# Antibody substitutions against a Tox-URI2 domain

The target is a bacterial Tox-URI2 domain-containing protein: MKPHGNSHDNMDEHHLYEILDKQENDIFKYGVSGDPLKEDGTSPRAEKQIRFLNKAVGWLRYFGEVLLTGIKGRKTAEDIENQYIEEYRKKHGRKPRGNS

Starting Fv (H: heavy, L: light, each numbered sequentially; unprefixed residues are the target's): VH: EVKLHQSGAELVNPGASVKISCKAPGYTSTSSKMEWVKQRPGHGLEWIGEIDLVISDPNYNEKFKDKATFTADTSSNTAYMQLSSLTSDDSAVYYCAKRNPMYWGQGTTVTVSS VL: DIELTQSPSSMYASLGERVTITCKASQDIFDLVNWFQQKPGKSPKTLIYHVDNLMDGVPSRFSGSGSGQDYSLIISSLEFEDMGIYYCLQLTPSFATFGGGTKLELK

Co-folded model of the target and the binder:
């Protein structure tokens, strides 16, 4: 039985993604996932959220981007995610809206 | 493998400007960041900055913010870097690159005549 | 600002020799070290991303290791085509830093 996907002890490969907001020209959210990338390099975790967001607004406002791949372990992935969120906060004075 | 194509070599006068292009294959949801890097003998490699091609959001190394200007043309999947007020210190090979993982363009040599 | 210090700056090695190049960061970079090779007159070629992930088409004699602030690129058995300059690189969201390079020459 493999470790829980979000556990800090999970050493499976992880990726960092962002969700972009085309209306605000801004980064909506950073996230991490241990799910395998699709063949085209997209994140299933990010795409699921993007479909939900776009359905809610009724147009293709939100887009996904995979920023880093090959991150070993959930704890390292979350530490990297927090670094991205903190650098965004220093630049903009707030967290990305999807990370609040 | 991502193939990036940069514009050709430039020979320019001091004080002029030059605009370097970098064409990427079509955008995917993998990465929309384009990096710009300067290489001179004796000075190693220097990161100039990056631009997010989807939202046109540039981020400059403070050292280069008065030297370089990034723009993008989403319809042609092309990033641009303009270098202004050229001096001999700007003579270098300039690379574009895409992160995730890092794929490099072929380089553009800029030579500022004395 | 994050600094990357490569060692050695240059070296000579024989064919078949095991070669190790090190990269020390001024702070923890969370395994986000990348390695690339540059041959004279050519653009850089990425070999390894994020410590130990080998790029497609890169020979298996190349490997990487490390964590925290200390990282290494290893060539298990040097071949003549491995001559060139090797660099480490890290990318944060707001900055990128390059090592000073290691020139690798055959004896």
């Amino acid at each position: 039985m493999k470790p829980h996907g979000n556990s800090h002890d999970n050493m499976d490969e992880h990726h960092l993604y962002e969700i972009l907001d085309k209306q605000e020209n801004d980064i909506f959210k950073y996230g991490v996932s241990g799910d395998p990338l699709k063949e085209d390099g997209t994140s299933p975790r990010a795409e699921k959220q993007i479909r939900f967001l776009n359905k809610a607004v009724g147009w293709l406002r939100y887009f996904g981007e995979v920023l880093l791949t090959g991150i070993k372990g959930r704890k390292t992935a979350e530490d990297i995610e927090n670094q991205y969120i903190e650098e965004y906060r220093k630049k903009h004075g707030r967290k990305p809206r999807g990370n609040s | 493998e991502v193939k990036l194509h940069q514009s050709g070599a430039e020979l320019v006068n001091p004080g002029a400007s030059v605009k370097i292009s970098c064409k990427a294959p079509g955008y995917t949801s993998t990465s929309s960041k384009m990096e710009w890097v300067k290489q001179r003998p004796g000075h190693g490699l220097e990161w100039i900055g990056e631009i997010d091609l989807v939202i046109s959001d540039p981020n400059y190394n403070e050292k280069f913010k008065d030297k370089a200007t990034f723009t993008a043309d989403t319809s042609s999947n092309t990033a641009y870097m303009q270098l202004s007020s050229l001096t001999s210190d700007d003579s270098a090979v300039y690379y574009c690159a895409k992160r995730n993982p890092m794929y490099w363009g072929q380089g553009t040599t800029v030579t500022v005549s004395s | 600002d994050i600094e990357l210090t490569q060692s050695p700056s240059s070296m000579y090695a024989s064919l078949g020799e095991r070669v190790t190049i090190t990269c020390k960061a001024s702070q923890d970079i969370f395994d986000l070290v990348n390695w690339f090779q540059q041959k004279p007159g050519k653009s850089p070629k990425t070999l390894i991303y994020h410590v130990d992930n080998l790029m497609d088409g890169v020979p298996s004699r190349f490997s990487g290791s490390g964590s925290g602030q200390d990282y290494s690129l290893i060539i298990s058995s040097l071949e003549f085509e491995d001559m060139g300059i090797y660099y480490c690189l890290q990318l944060t969201p707001s900055f990128a830093t390059f090592g000073g390079g290691t020139k690798l020459e055959l004896k």

All structures and binding outcomes here are computed predictions, not measurements.

## Candidate 1: H:p.Asp57Tyr, H:p.Pro101Phe, L:p.Val51Ala, L:p.Asp52Ser

Q: This candidate and the starting design are predicted to bind about equally. True or false?

A: False; it is predicted to bind far better and becomes the incumbent. H:Tyr57 (CDR-H2) gives up a salt bridge to Lys91, and L:Ser52 (CDR-L2) trades one with Lys72 for a hydrogen bond. Positions H:101 and L:51 make no lasting contact before or after. The contacts leave the gain unexplained.

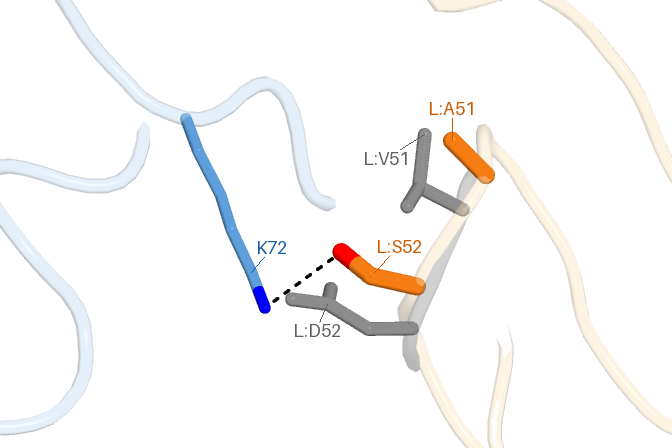
L:p.Asp52Ser and L:p.Val51Ala with Lys72, showing old side chains in gray, new in orange and target residues in blue. Each close-up shows one of several predicted models, with close polar atoms joined by dashes; only those that persist from model to model count as bonds in the text.

## Candidate 2: L:p.Asn53Ser, L:p.Thr92Leu, L:p.Pro93Ile

Q: Would this candidate be a stronger or weaker predicted binder than the incumbent?

A: Weaker, it seems. L:Ser53 loses asparagine's hydrogen bond to the Gly70 backbone. In CDR-L3, L:Leu92 reaches Ile80, but L:Ile93 only grazes the helical patch of Gln83, Tyr84 and Glu87 where proline nestled. The pose shifts.

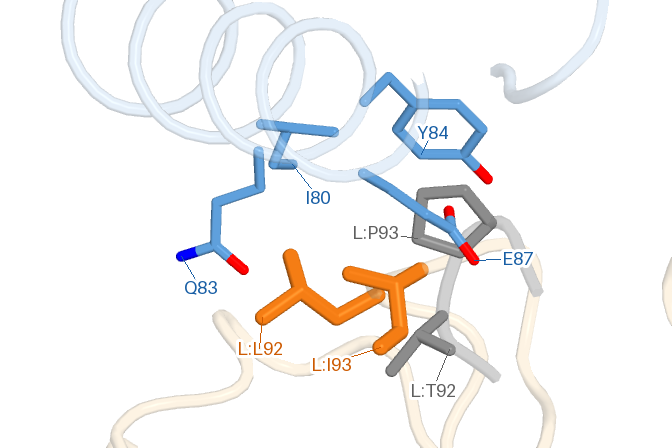
L:p.Pro93Ile and L:p.Thr92Leu with Ile80, Gln83, Tyr84 and Glu87.

## Candidate 3: H:p.Ser29Met, H:p.Ser32Glu, H:p.Val54Ile, L:p.Ser52Asp

Q: Do these substitutions make the modelled association less stable?

A: Yes, much less. In CDR-H1, H:Met29 loses serine's Thr42 contact and backbone bond to Val66. H:Glu32 replaces a side-chain hydrogen bond to Glu65 with a probably repulsive pairing of acids. H:Ile54 keeps Leu20, and L:Asp52 regains the Lys72 salt bridge without rescuing the candidate.

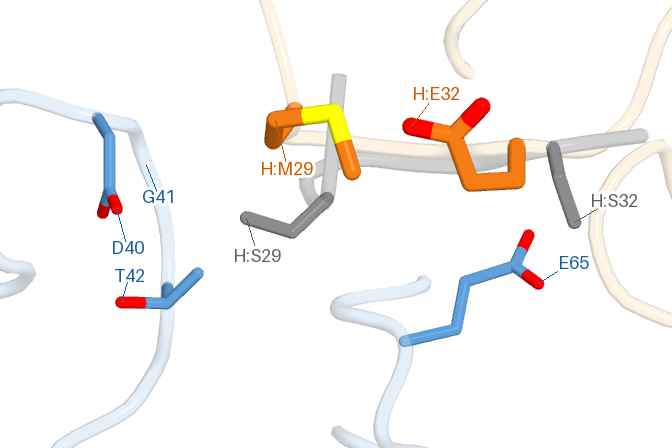
H:p.Ser29Met and H:p.Ser32Glu with Asp40, Gly41, Thr42 and Glu65.

## Candidate 4: H:p.Ser29Asn, H:p.Ser31His, H:p.Asn100Lys, L:p.Pro93Asn

Q: This candidate and the incumbent are predicted to bind about equally. True or false?

A: False; predicted binding is far worse. H:Asn29 and H:His31 both lose backbone bonds to Val66, suggesting that larger residues fit poorly beside this strand. H:Lys100 (CDR-H3) still meets Leu68, but L:Asn93 keeps only Glu87 from proline's patch.

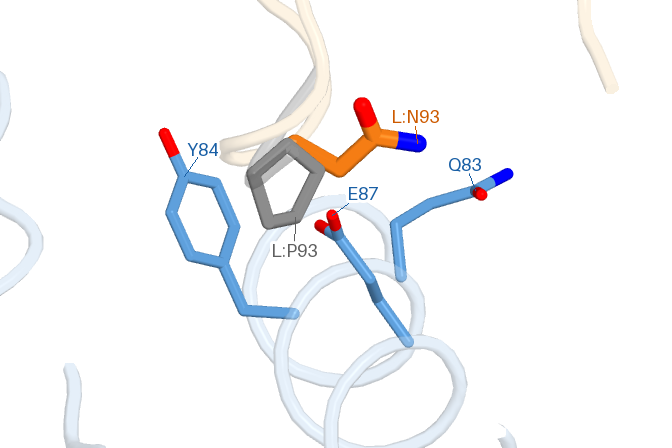
L:p.Pro93Asn with Gln83, Tyr84 and Glu87.

## Candidate 5: H:p.Thr30Asp, H:p.Lys33Leu, L:p.Thr92Phe, L:p.Pro93Leu

Q: Would this candidate be a stronger or weaker predicted binder?

A: Much weaker, it seems. H:Asp30 leaves Gly41. H:Leu33 loses lysine's Glu18 salt bridge and Leu67 contact, setting a nonpolar group against acidic Glu65. L:Phe92 and L:Leu93 both lie against the helix at Gln83 and Tyr84, but the pose moves.

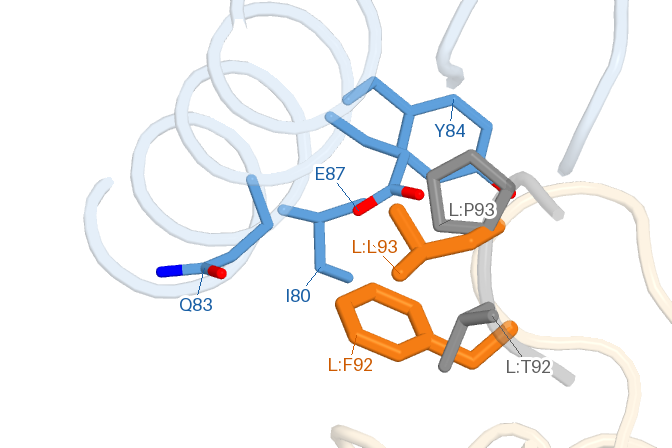
L:p.Pro93Leu and L:p.Thr92Phe with Ile80, Gln83, Tyr84 and Glu87.

## Candidate 6: H:p.Ser29Trp, H:p.Thr30Asn, H:p.Ile55Asn, L:p.His50Ser

Q: Do these substitutions make the modelled association less stable?

A: Yes. H:Asn30 adds a hydrogen bond to the Asp40 backbone, but H:Trp29 disengages and polar H:Asn55 abandons Leu20 and Asn25. L:Ser50 keeps histidine's bond to the Thr69 backbone while uncovering Leu68. The lost packing probably outweighs the new bond.

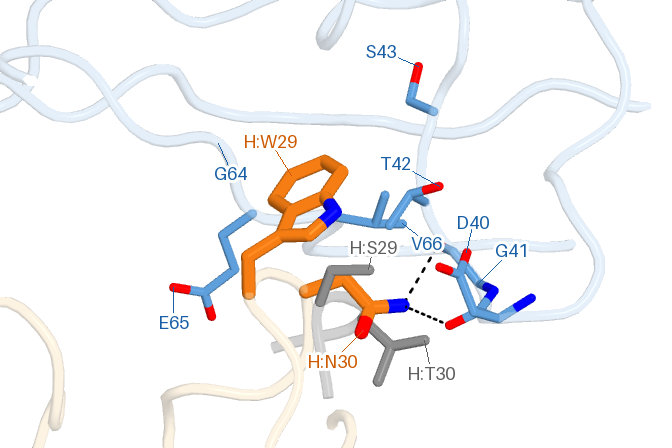
H:p.Thr30Asn and H:p.Ser29Trp with Asp40, Gly41, Thr42 and Val66.

## Candidate 7: H:p.Ser31Thr, L:p.Ser52Ile, L:p.Pro93Tyr

Q: This candidate and the incumbent are predicted to bind about equally. True or false?

A: False; it is predicted to bind far worse. H:Thr31, just a methyl larger than serine, loses the Val66 backbone bond. L:Ile52 has no hydroxyl to offer Lys72, and L:Tyr93 keeps Gln83 and Tyr84 but drops Glu87.

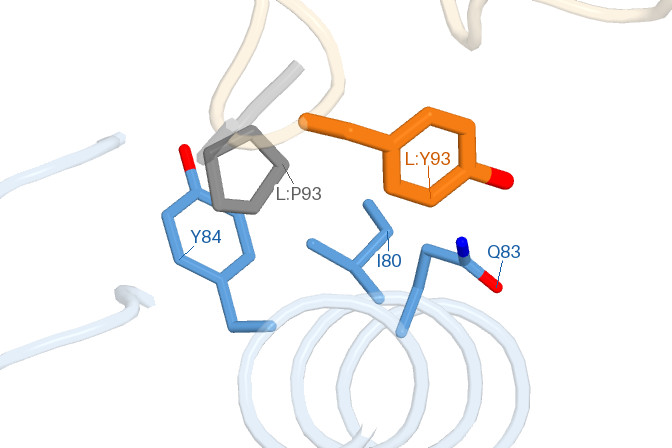
L:p.Pro93Tyr with Ile80, Gln83 and Tyr84, the old binder overlaid on the new pose.

## Candidate 8: H:p.Lys33Thr, L:p.Leu32Ile, L:p.Tyr49Phe, L:p.Thr92Phe

Q: Would this candidate be a stronger or weaker predicted binder?

A: Much weaker, it seems. Short, neutral H:Thr33 loses Glu18 and Leu67. L:Ile32 (CDR-L1) holds Leu68 but releases Ile80, and framework residue L:Phe49 loses tyrosine's faint touch on Thr69 and Gly70. L:Phe92 gains helix contacts, again with a displaced pose, so bulk there may push the binder aside.

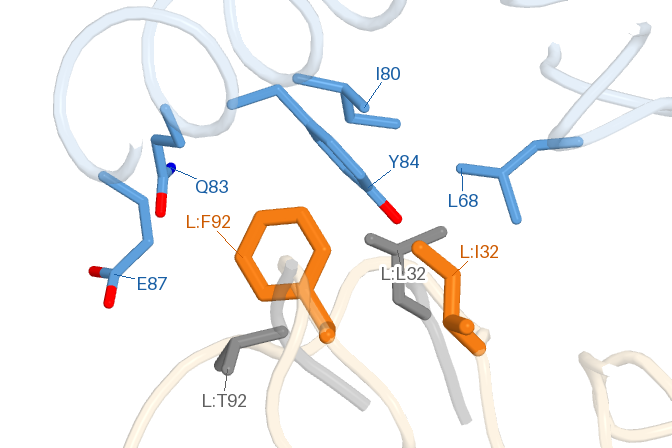
L:p.Thr92Phe and L:p.Leu32Ile with Leu68, Ile80, Gln83 and Tyr84.

## Candidate 9: H:p.Pro58Thr, L:p.Ala96Ser

Q: Do these substitutions make the modelled association less stable?

A: No, it becomes more stable, and this is the new incumbent. H:Thr58 (CDR-H2) brushes Lys91, where proline had no lasting contact. Position L:96 (CDR-L3) stays clear of the target, and L:Ser52 loses its Lys72 bond. These contacts do not account for the improvement.

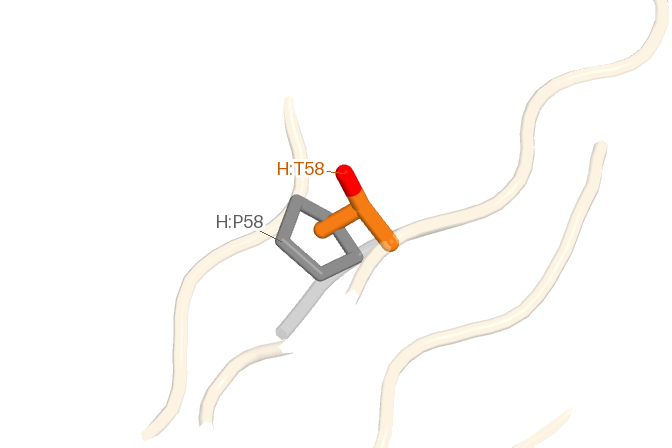
H:p.Pro58Thr, with no target residue near enough to draw.

## Candidate 10: L:p.Phe30Ser, L:p.Tyr49Leu

Q: This candidate and the incumbent are predicted to bind about equally. True or false?

A: False; predicted binding is far worse. The L:Phe30 ring (CDR-L1) rested on Asp79 and Gln83, a helix face that serine is probably too small to cover. L:Leu49 loses the slight contact with Thr69 and Gly70.

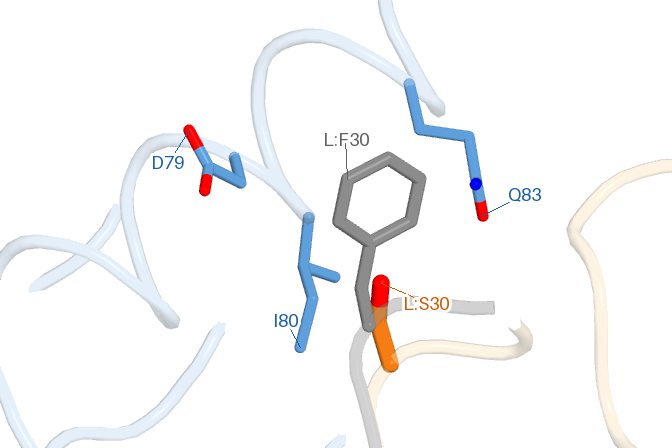
L:p.Phe30Ser with Asp79, Ile80 and Gln83.

## Candidate 11: L:p.Tyr49Trp, L:p.Ser52Gly, L:p.Asp56Glu

Q: Would this candidate be a stronger or weaker predicted binder?

A: Much weaker, it seems. L:Trp49 presses against Gly70 while L:Asn53 loses its hold there, perhaps crowded out. L:Gly52 gives up a marginal Lys72 contact, and position L:56 stays off the target.

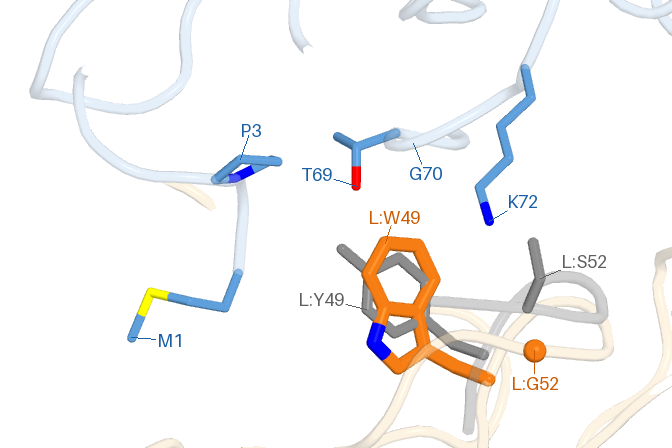
L:p.Tyr49Trp and L:p.Ser52Gly with Thr69, Gly70 and Lys72.

## Candidate 12: H:p.Val54Ile, L:p.Phe30Tyr

Q: Do these substitutions make the modelled association less stable?

A: No, stability is about the same, and the incumbent stays. L:Tyr30 preserves the ring's contacts with Asp79 and Gln83 and adds Ile80. H:Ile54 loses valine's Phe63 contact and only skims Lys22 and Glu65.

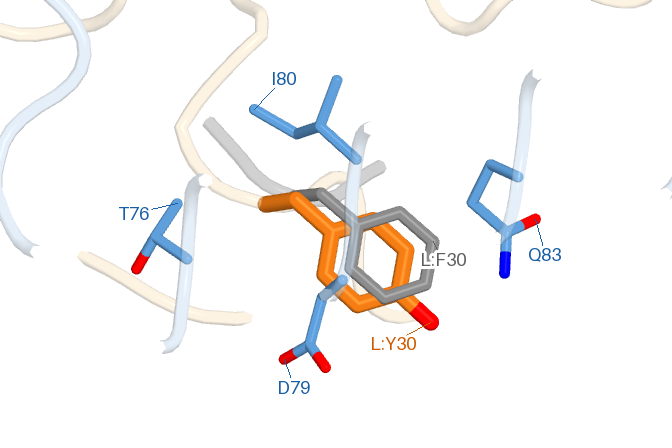
L:p.Phe30Tyr with Thr76, Asp79, Ile80 and Gln83.

## Candidate 13: H:p.Tyr103Val, L:p.Phe30Tyr, L:p.Leu32Tyr, L:p.Ser94Asp

Q: This candidate and the incumbent are predicted to bind about equally. True or false?

A: False; it is predicted to bind far worse, and its placement is too uncertain to read contacts from. Beforehand, L:Leu32 met Ile80, L:Ser94 grazed Glu87 and H:Tyr103 was off the interface. L:Tyr30 was tolerated earlier, so crowding by L:Tyr32 or repulsion between L:Asp94 and Glu87 are likelier, though unproven, causes.

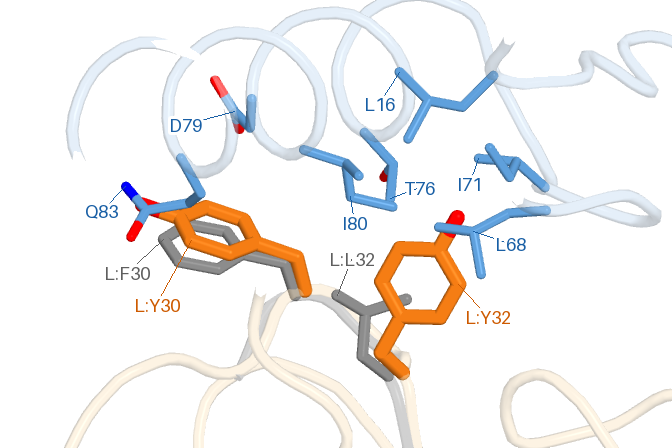
L:p.Phe30Tyr and L:p.Leu32Tyr overlaid on the earlier pose, with Leu68, Asp79, Ile80 and Gln83.

## Candidate 14: H:p.Val54Ile, H:p.Tyr57Asp, L:p.Phe30Tyr

Q: Would this candidate be a stronger or weaker predicted binder?

A: Neither; it seems equivalent, so the incumbent stays. H:Ile54 moves from Phe63 to Leu20 and Lys22, and L:Tyr30 again adds Ile80. The only difference from candidate 12 is H:Asp57, which restores the Lys91 salt bridge. Aspartate and tyrosine thus appear to serve equally here.

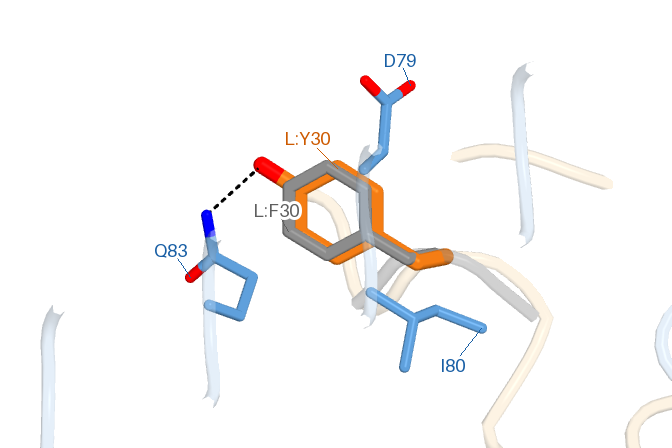
L:p.Phe30Tyr with Asp79, Ile80 and Gln83.

## Candidate 15: L:p.Phe30Gln, L:p.Leu32Met

Q: Do these substitutions make the modelled association less stable?

A: Yes, much less. L:Gln30 exchanges Gln83 for Ile80. L:Met32 keeps Ile80 and reaches Leu68, but L:His50 loses both Leu68 and its Thr69 bond. Removing the ring, displacing the histidine, or both may be responsible.

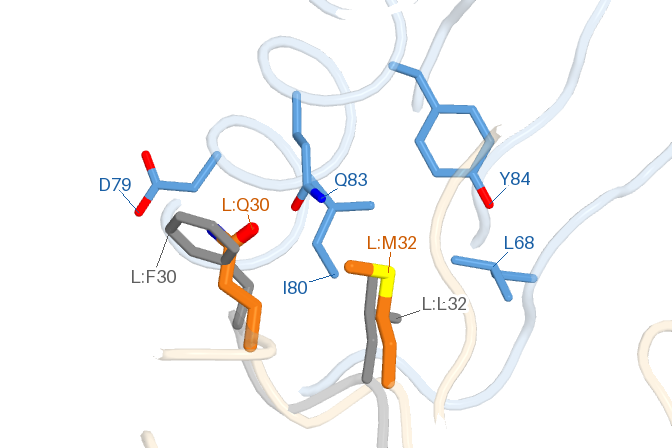
L:p.Phe30Gln and L:p.Leu32Met with Leu68, Asp79, Ile80 and Gln83.

## Candidate 16: H:p.Val54Ile, H:p.Asn100Met, L:p.Phe30Tyr

Q: This candidate and the incumbent are predicted to bind about equally. True or false?

A: False; it is predicted to bind better and becomes the incumbent. H:Met100 trades asparagine's bond to the Leu67 backbone for nonpolar contact with Leu67, while keeping Leu68. H:Ile54 retains Phe63, and L:Tyr30 adds a hydrogen bond to Gln83. Those two substitutions were neutral together in candidate 12, which points to methionine, plausibly because its flexible, hydrophobic chain suits the paired leucines.

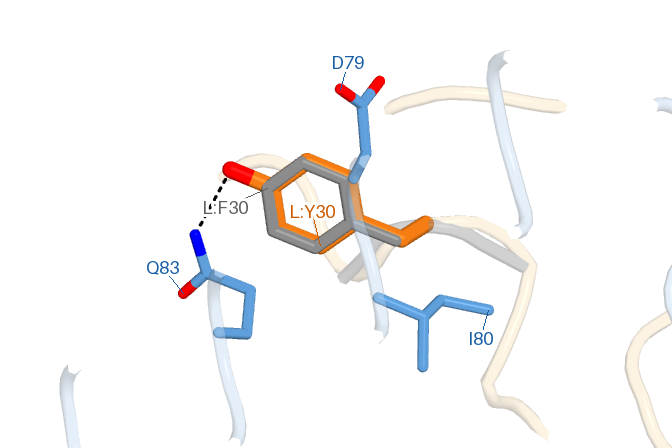
L:p.Phe30Tyr with Asp79, Ile80 and Gln83.

## Candidate 17: H:p.Ser29Gly, H:p.Ile55Thr, H:p.Met100Pro, L:p.Tyr30Arg

Q: Would this candidate be a stronger or weaker predicted binder?

A: Much weaker, it seems. H:Gly29 gains a backbone bond to Val66, but H:Thr55 loses Asp26 and Phe63, H:Pro100 loses Leu67, and L:Arg30 loses Gln83. Thinner packing at three sites is the likely cost.

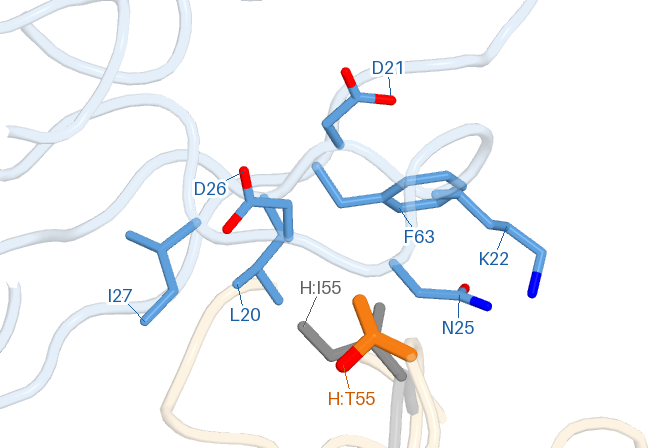
H:p.Ile55Thr with Leu20, Asn25, Asp26 and Phe63.

## Candidate 18: H:p.Asp52Leu, H:p.Tyr57Leu, L:p.Asn53Gly

Q: Do these substitutions make the modelled association less stable?

A: Yes, much less. H:Leu52 removes a negative charge near Glu18 and Glu65 but makes only glancing contact. H:Leu57 keeps Ile27 while losing Lys91 and tyrosine's hydrogen bond to His92. L:Gly53 forfeits bonds to Gly70 and Lys72. These losses probably exceed any relief from repulsion.

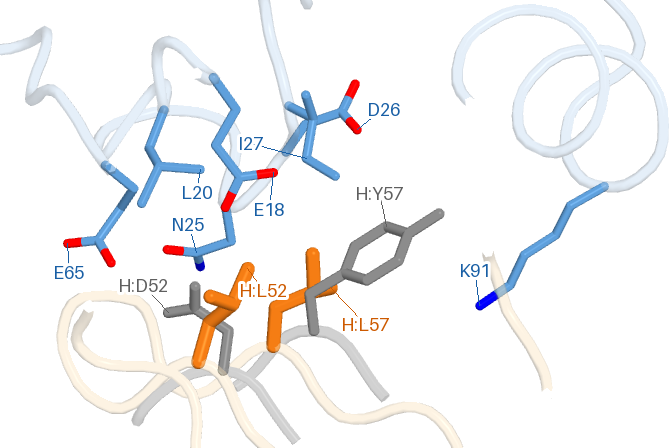
H:p.Tyr57Leu and H:p.Asp52Leu with Glu18, Ile27, Glu65 and Lys91.

## The final design

Candidate 16 is the overall best, carrying the substitutions of candidates 1, 9 and 16. It has a confidently modelled interface and is predicted to bind far better than the start.

Final sequence: VH: EVKLHQSGAELVNPGASVKISCKAPGYTSTSSKMEWVKQRPGHGLEWIGEIDLIISYTNYNEKFKDKATFTADTSSNTAYMQLSSLTSDDSAVYYCAKRMFMYWGQGTTVTVSS VL: DIELTQSPSSMYASLGERVTITCKASQDIYDLVNWFQQKPGKSPKTLIYHASNLMDGVPSRFSGSGSGQDYSLIISSLEFEDMGIYYCLQLTPSFSTFGGGTKLELK

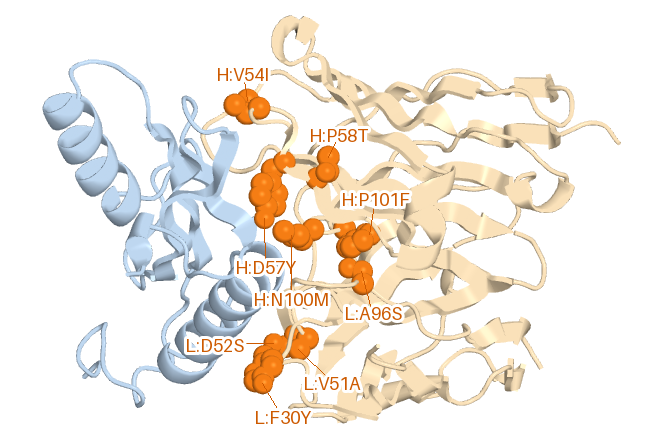
The final complex, with the target pale blue, the binder pale orange and side chains that differ from the start as orange spheres.

## What this target wants

Because substitutions came in groups, most preferences are inferences. Along the target's strands, the predictions favor hydrophobic side chains: H:Met100 on Leu67 and Leu68, H:Ile55 on Leu20 and Phe63, and isoleucine or valine at H:54. They also favor small serines at H:29 and H:31, H:Thr30 against Gly41 and Val66, H:Ser32 bonding to Glu65, and positive H:Lys33 opposite Glu18.

On the helix, they favor an aromatic ring at L:30 over Asp79 and Gln83, L:Leu32 on Ile80, and compact L:Pro93 against Gln83, Tyr84 and Glu87. L:His50 and L:Asn53 supply hydrogen bonds to the loop from Thr69 to Lys72, with L:Tyr49 alongside. Near Lys91, either tyrosine or aspartate can serve at H:57.

The predictions discourage bulk at H:29, H:31 and L:92, acids facing Glu65 or Glu87 from H:32 or L:94, smaller polar residues at H:55, and removal of the L:30 ring. An added contact or salt bridge is not, by itself, a reliable sign of better predicted binding.